The target is a DUF3848 domain-containing protein from a Lachnospiraceae bacterium; the stretch used here may be one domain of it. DUF marks a family whose function is not established. The site lies mostly along one face of a helix near the start of the chain, where greasy side chains alternate with charged ones and histidines, and it extends to a small patch on a later helix. The binder is a 76-residue minibinder that lays two helices against this surface. All structures and all changes in binding described here come from a computational model; none has been measured.

Target sequence: MEEKELKELLLEKLHIELHLFKDSMLQKTKKEIYEAPYKIEVYVNMYEILMEEVENLDIETVRGILHWKYGILESLYEEWPGHDDNSFDELKSYVGSELGVMAQGDISCRRENEDGEKLYQAA

Starting binder, the first template: RRARRLEARLARLLREVRAVRDQIYALFDEFRETGEMTAEQRAEFKRLADIFFDLLDEIVVVLGALSRLRRRRRRR

Structure prediction before any mutation:
Amino acid sequence: MEEKELKELLLEKLHIELHLFKDSMLQKTKKEIYEAPYKIEVYVNMYEILMEEVENLDIETVRGILHWKYGILESLYEEWPGHDDNSFDELKSYVGSELGVMAQGDISCRRENEDGEKLYQAA
Amino acid sequence: RRARRLEARLARLLREVRAVRDQIYALFDEFRETGEMTAEQRAEFKRLADIFFDLLDEIVVVLGALSRLRRRRRRR
């Protein structure tokens, strides 16, 4: 299994997660759609960042991220501290550092954040 | 040896995950002109996505097993 093929699979997973997210937004009520433009924008920006970042990851990091048992985009979105004020550069830095955490599979810090765990529950 | 059996399993898993990916992207092509999925297409997409994720999990497990075998053989 070549490193390039594994990176392609990760990008395909992220692309599928984005489409699942977009589809879930289409099924929301009008109240829930009020928040949707911001969330959609952040998800799309995170995906664009990831298209660039994944190519630079070492293979062990890619394997660790693929072992992450929750939604990758949802995890990044819910833990993103810059929701009230952000720039693309801040989001990019956040995504880059968080990939390292995901690759290690250390969920102890994330389980201390009960809100993050609730958001990972599958419907 | 077990390494060869694991490599053969990995090759099969890669074929399967790519086939599922191709089915998912065929669904995307069907929607591109209309802009919306029917309820049946939406359910099929979610089903295929789950299969894709399950196959990736198996691939990661096999890759981990191969990595552990290769590290032990190349030991110092």
């Amino acid at each position: 299994m070549e490193e390039k093929e594994l990176k392609e699979l990760l990008l395909e997973k992220l692309h599928i997660e984005l489409h699942l997210f977009k589809d879930s937004m289409l099924q929301k009520t009008k109240k829930e759609i009020y928040e949707a433009p911001y969330k959609i924008e952040v998800y799309v920006n995170m995906y664009e960042i990831l298209m660039e970042e994944v190519e630079n990851l070492d293979i062990e990091t890619v394997r660790g991220i693929l072992h992450w048992k929750y939604g990758i985009l949802e995890s990044l979105y819910e833990e993103w501290p810059g929701h009230d004020d952000n720039s693309f550069d801040e989001l990019k830095s956040y995504v880059g550092s968080e990939l390292g955490v995901m690759a290690q599979g250390d969920i102890s810090c994330r389980r201390e954040n009960e809100d993050g765990e609730k958001l990972y529950q599958a419907a | 040896r077990r390494a060869r059996r694991l490599e053969a399993r990995l090759a099969r898993l890669l074929r399967e995950v790519r086939a599922v990916r191709d089915q998912i992207y065929a669904l995307f092509d069907e929607f591109r002109e209309t802009g919306e999925m029917t309820a049946e297409q939406r359910a099929e997409f979610k089903r295929l996505a789950d299969i894709f994720f399950d196959l990736l999990d198996e691939i990661v497990v096999v890759l981990g097993a191969l990595s552990r075998l290769r590290r032990r053989r190349r030991r110092r």

In the starting model, binder helix 1 runs along the charged side of the site. Arg18 pairs with target Glu5, Arg21 with target Glu12, and Tyr25 hydrogen-bonds to target His15. Helix 2 supplies most of the greasy contact: Phe45, Phe52 and Phe53 gather around target Ile16 and its neighbors, Leu56 reaches target Leu9, and Val60 covers target Leu66 and His67. Arg42 forms a salt bridge with target Asp23.

The mutant F45R + R71I is predicted to impair binding. Phe45 sits on helix 2, against target Ile16, His19 and Leu20; Arg71 is in the C-terminal tail and has no lasting contact with the target. The model cannot place this mutant reliably, so the new contacts are unknown. A likely reason is that arginine brings a charge to a greasy spot, though the tail mutation is not tested separately. The template stays as it is.

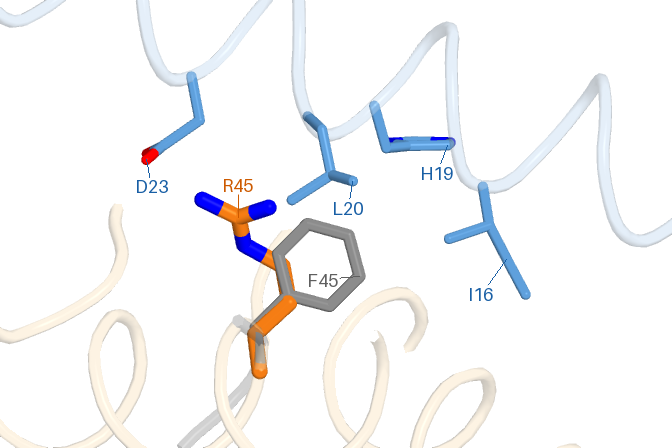
Close-up of F45R laid onto the earlier design's pose, with the old side chain gray, the new one orange, and target Ile16, His19, Leu20 and Asp23 blue. Here and below, any dashes link polar atoms that lie close in one sampled model; the text follows the consensus of the predictions, so the two can differ.

F45W + R71F keeps an aromatic ring at position 45 and puts another in the tail. It is a poorer predicted binder than the template, and again its pose is uncertain. Tryptophan is greasy enough for target Ile16 and Leu20, so its greater bulk may be the difficulty, but the two mutations cannot be told apart. Neither is kept.

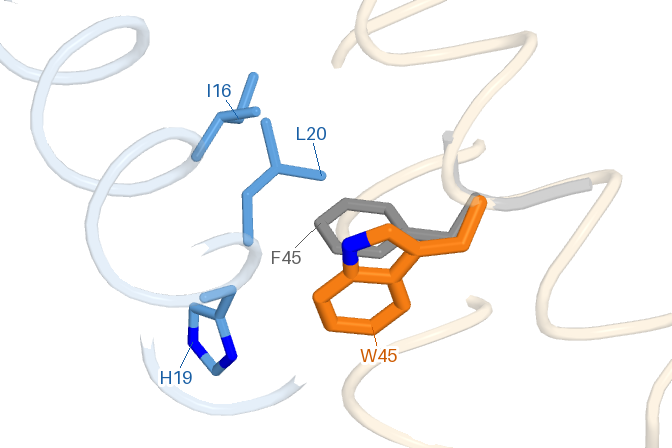
Close-up of F45W laid onto the earlier design's pose, with target Ile16, His19 and Leu20.

Near the end of helix 2, L63V trims a side chain that rests on target Met1 and Leu6. The mutation is predicted to be harmless, with affinity about the same. Val63 still touches both residues, and nearby Ile59 picks up target Leu9. Both side chains are greasy, which probably explains why so little changes. With no clear gain, the template keeps Leu63.

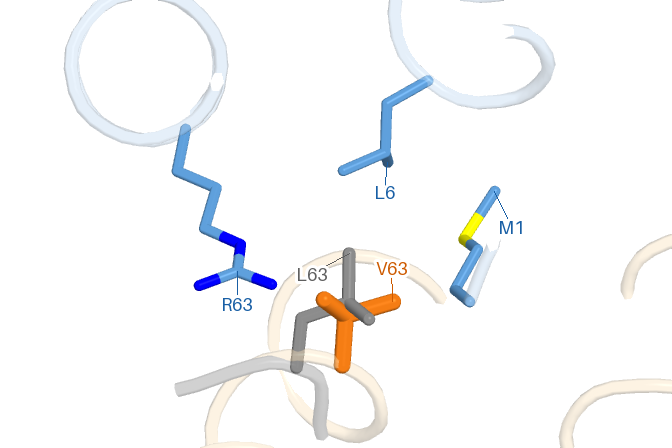
Close-up of L63V, with target Met1, Leu6 and Arg63.

D57P places a proline in the middle of helix 2, where Asp57 makes only marginal contact with target Leu66. It is expected to enhance affinity. Proline often disturbs a helix, so this is not an obvious gain. Pro57 itself touches target Leu66 and His67 only lightly; elsewhere Phe28 gains His15, Phe53 gains Glu17 and Val60 gains Arg63, while Leu10 loses Met1. Removing a charge from beside Leu66 may help. Pro57 joins the template.

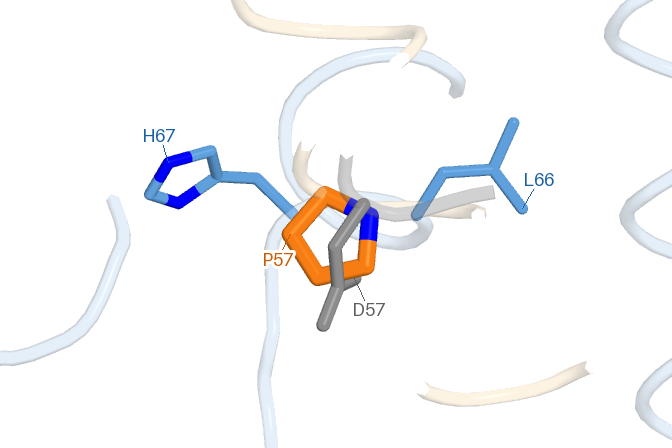
Close-up of D57P, the old binder laid onto the new pose, with target Leu66 and His67.

L56Y + P57A + V60Y changes three neighbors on helix 2, and a large predicted loss follows. In the template, Leu56 packs against target Leu9, Lys13 and Leu66, and Val60 against Arg63, Leu66 and His67. The mutant has no dependable pose to show what replaces these contacts. Two bulky, polar-tipped tyrosines may not fit where compact greasy side chains sat, but no single mutation can be blamed. The template is unchanged.

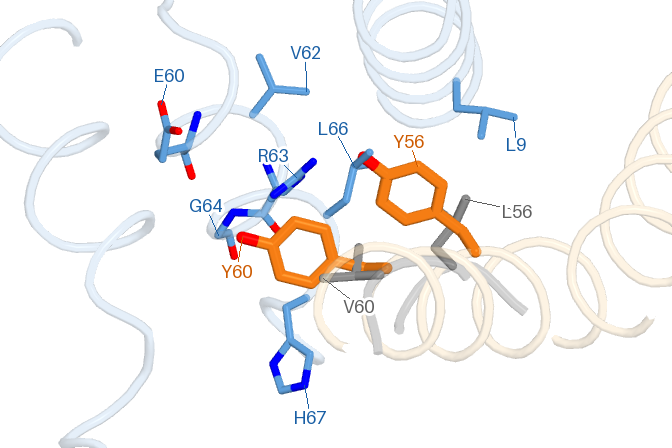
Close-up of L56Y and V60Y laid onto the earlier design's pose, with target Leu9, Glu60, Val62, Arg63, Gly64, Leu66 and His67.

F52M + I59M + R72A is predicted to be strongly harmful. Phe52 fills a space bounded by target Leu9, Glu12, Lys13 and Ile16; Ile59 grazes Leu6 and Leu9; Arg72, in the tail, has no stable partner. The modelled position of the mutant is too unsure to read new contacts from. Flexible methionine may be a weak substitute for a rigid ring at position 52, but the three mutations came together. All are dropped.

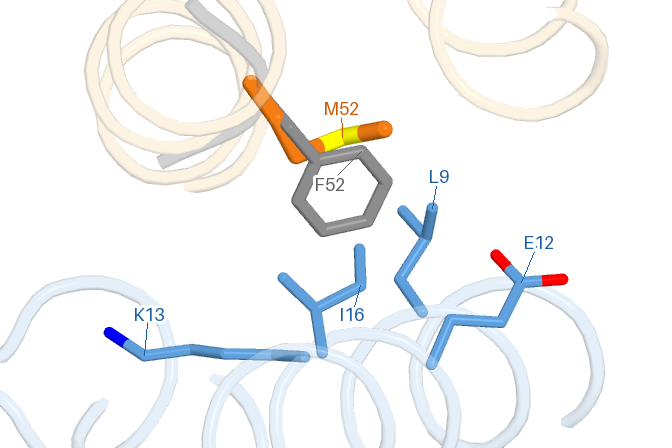
Close-up of F52M laid onto the earlier design's pose, with target Leu9, Glu12, Lys13 and Ile16.

F53L + P57A + R72Q is expected to reduce affinity. Phe53 packs against target Lys13, Ile16, Glu17 and Leu20, and leucine would cover less of that surface. That may matter, but the mutant also gives up Pro57, and without a trustworthy pose the contributions cannot be divided. The template keeps Phe53, Pro57 and Arg72.

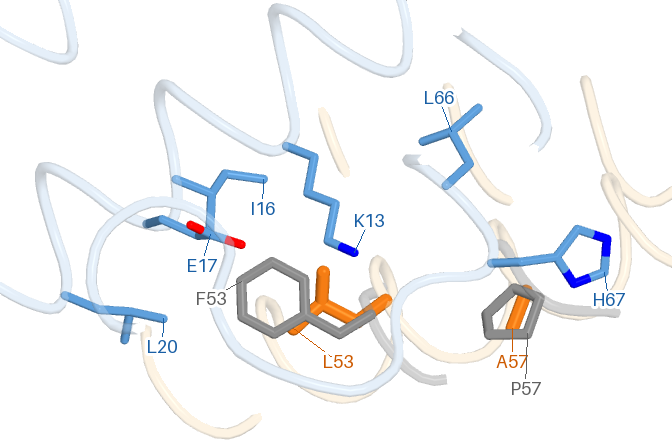
Close-up of F53L and P57A, with target Lys13, Ile16, Glu17, Leu20, Leu66 and His67.

F45L + P57A + R72A returns to position 45, this time with a smaller greasy side chain. It is predicted to impair binding. Leucine lacks the ring that Phe45 lays against target Ile16, His19 and Leu20, which could account for part of the loss. Pro57 is removed here too, however, and the model commits to no clear arrangement. The template stands.

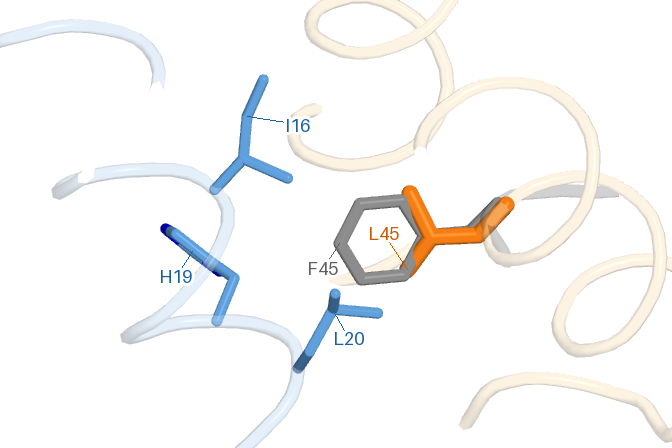
Close-up of F45L, with target Ile16, His19 and Leu20.

F31I + R42K is a poorer predicted binder. Phe31, late in helix 1, only brushes target His19, and Ile31 loses even that. Lys42 still lies against target Asp23 and Gln27 but no longer forms the salt bridge that Arg42 makes with Asp23. Lysine carries the same positive charge on a differently shaped end, so the missing salt bridge is a plausible cause, not a proven one. Both mutations are left out.

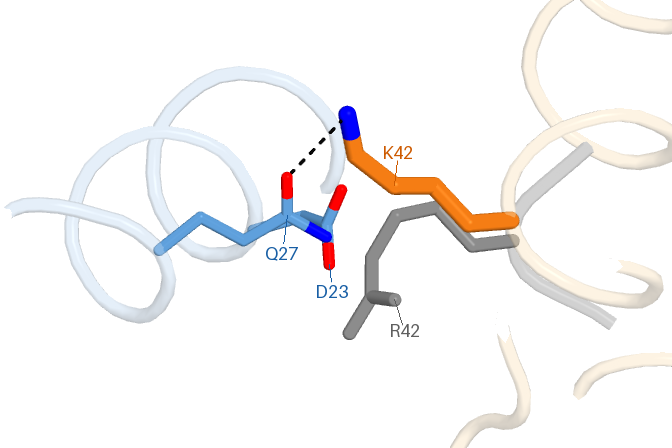
Close-up of R42K, with target Asp23 and Gln27.

F53Y adds a single hydroxyl group to Phe53, and this one mutation brings a large predicted loss in binding. The template's phenylalanine is surrounded by target Lys13, Ile16, Glu17 and Leu20. No firm pose shows where Tyr53 goes, but the likely problem is a polar group forced into a tight, largely greasy contact. Phe53 remains.

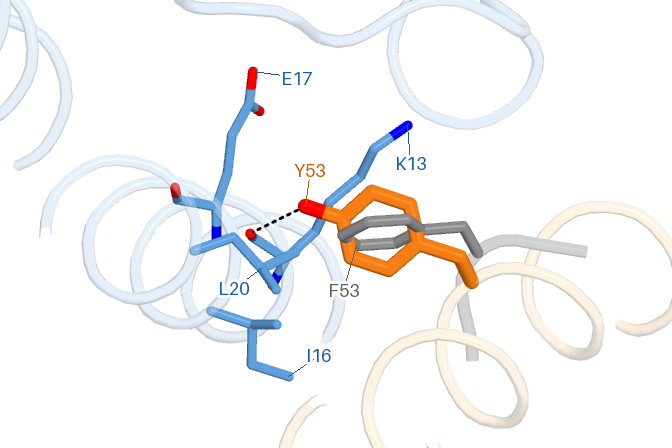
Close-up of F53Y, with target Lys13, Ile16, Glu17 and Leu20.

F53N replaces the same ring with a short polar side chain, and it too is predicted to be harmful, though less severely than tyrosine. Asn53 hydrogen-bonds to target Lys13 but loses the packing against Ile16, Glu17 and Leu20. One polar contact apparently does not repay the lost greasy surface. The template still carries Phe53.

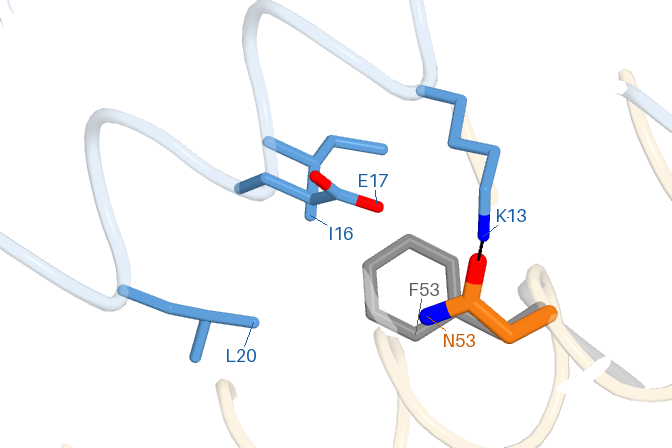
Close-up of F53N, with target Lys13, Ile16, Glu17 and Leu20.

F31L + K46Q is a better predicted binder than the template, even though its listed contacts shrink. Leu31 loses the faint touch on target His19, Lys46 gives up a salt bridge with target Asp23, and Phe28 lets go of His15; Gln46 merely skims Leu20. These contacts do not explain the gain, and the two mutations are not separated. Both enter the template.

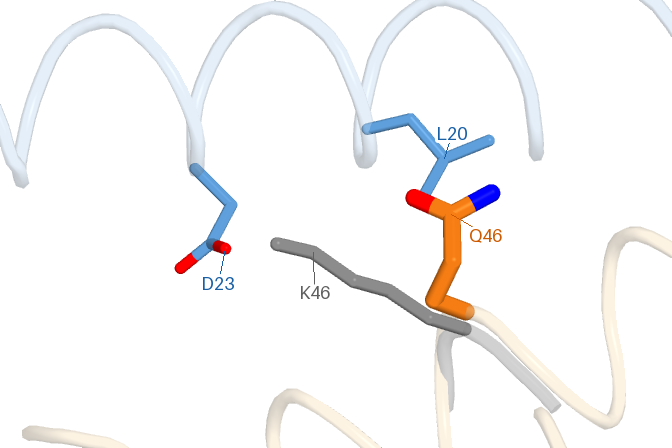
Close-up of K46Q, with target Leu20 and Asp23.

R32E + M37L + G64E brings a further predicted gain. Neither Arg32 nor Glu32 has a steady target contact, Leu37 loses a slight touch on target Asp23, and Glu64 ends up near target Glu60, a like charge that should if anything repel. Phe28 now packs on His15 and Ile16, while Arg42 loses its salt bridge with Asp23. The contacts leave the cause open. All three mutations are carried forward.

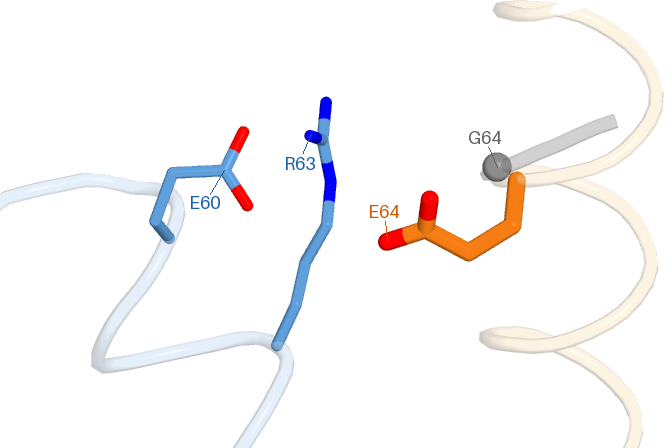
Close-up of G64E, with target Glu60 and Arg63.

F28I, on helix 1, is expected to enhance affinity. Phe28 packs against target His15, Ile16 and His19; Ile28 keeps the last two. Around it, Leu31 now reaches target Asp23, and Glu32 both packs on and hydrogen-bonds to His19. In exchange, Tyr25 loses its hydrogen bond to His15, and Phe45 its contact with Ile16. The smaller side chain may give its neighbors room to settle. Ile28 becomes part of the template.

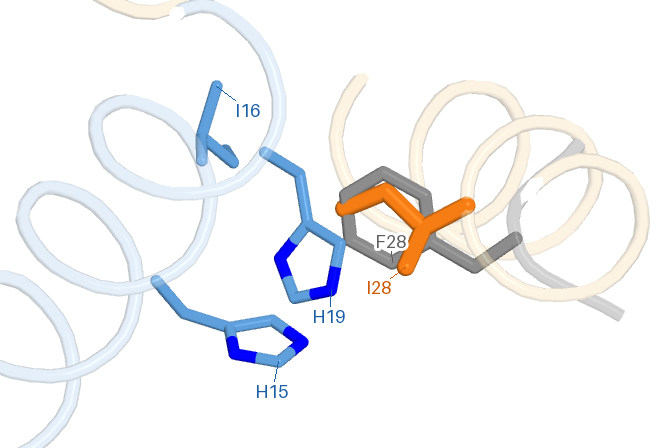
Close-up of F28I, with target His15, Ile16 and His19.

I28V + F45V shortens one greasy side chain on each helix, and the predicted loss is large. Val28 keeps target His19 but drops Ile16, and Val45 only lightly touches His19 and Leu20. Leu31 loses Asp23, and Glu32 loses His19 altogether. New contacts from Gln46 to Leu20 and from Arg70 to Glu2 do not make up for this. Too little greasy surface is the likely reason, with the two shares unknown. Neither valine is kept.

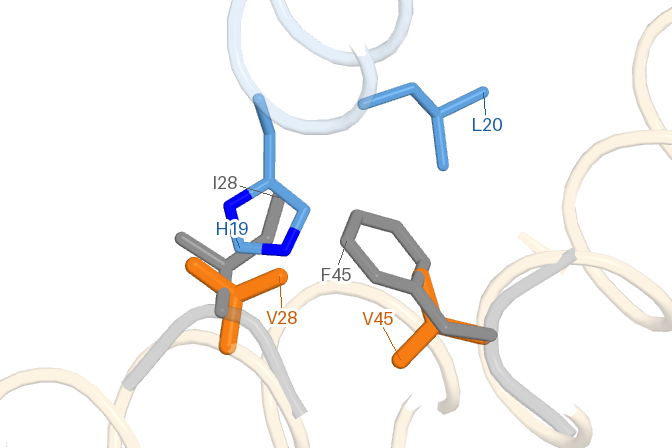
Close-up of F45V and I28V, the old binder laid onto the new pose, with target His19 and Leu20.

F45L now appears alone, and it is predicted to impair binding. Leu45 still packs on target Leu20 but no longer on His19. Leucine is greasy but not aromatic, so the loss probably reflects the missing ring beside the histidine. The template retains Phe45.

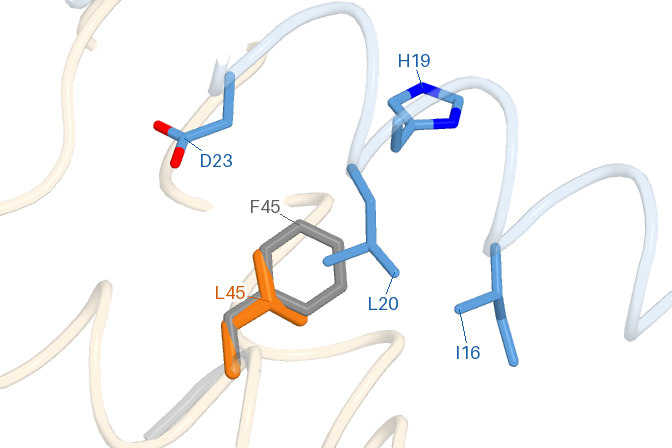
Close-up of F45L, with target Ile16, His19, Leu20 and Asp23.

P57D + I59L restores the original aspartate and reshapes a neighbor. It is a far poorer predicted binder. Asp57 gains a hydrogen bond to target His67 while still packing on it, and Leu59 stays on Leu9, yet Leu56 loses Leu66 and Glu32 loses its packing on His19. A charge returning near Leu66 may contribute, but the mutations are not separated. The template keeps Pro57 and Ile59.

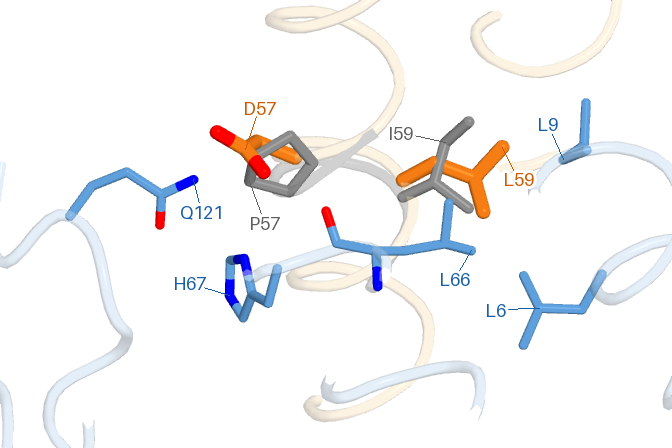
Close-up of P57D and I59L, the old binder laid onto the new pose, with target Leu6, Leu9, Leu66, His67 and Gln121.

I24V removes one carbon from a helix 1 side chain that rests on target Ile16. Predicted affinity is essentially unchanged. Val24 holds the same contact, and Tyr25 also comes to rest on Ile16. The two side chains are alike in shape and greasiness, which fits the result. The template keeps Ile24.

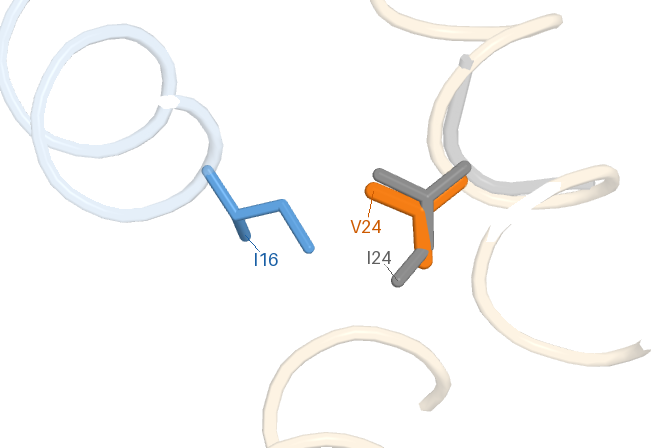
Close-up of I24V, with target Ile16.

The overall best is therefore the template that F28I completed, which also carries D57P, F31L, K46Q, R32E, M37L and G64E. It is a far better predicted binder than the starting design, and its modelled interface is confident.

Final binder: RRARRLEARLARLLREVRAVRDQIYALIDELEETGELTAEQRAEFQRLADIFFDLLPEIVVVLEALSRLRRRRRRR

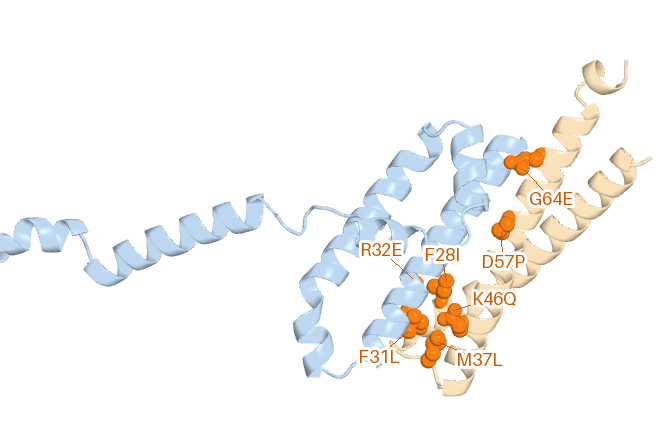
The whole final complex, target pale blue and binder pale orange, with side chains that differ from the start shown as orange spheres.

What the predictions favor is a greasy core framed by charges. Position 53 has the clearest demand: a plain phenylalanine against target Lys13, Ile16, Glu17 and Leu20, since tyrosine and asparagine each lose on their own. Position 45 also favors phenylalanine, beside His19 and Leu20; leucine alone is worse, while arginine, tryptophan and valine fare badly only in company. Position 28 prefers isoleucine to phenylalanine, and valine there is doubtful. Positions 24 and 63 tolerate either a larger or a smaller greasy side chain, facing Ile16 and Leu6 respectively.

Other lessons are less certain. Proline at 57 helps when introduced alone, and every mutant that removes it does worse, always with other changes present. Phe52, Leu56, Ile59 and Val60 are best left greasy and close to their present shapes, though none is tested singly. In the final model Arg18, Arg21 and Arg42 answer the target's Glu5, Glu12 and Asp23; only Arg42 is varied, and lysine there loses alongside another mutation. The things to avoid are polar groups in the core around Ile16 and Leu20, and trading broad greasy contact for a single hydrogen bond. Counting contacts is not enough either: some predicted gains here come with fewer of them.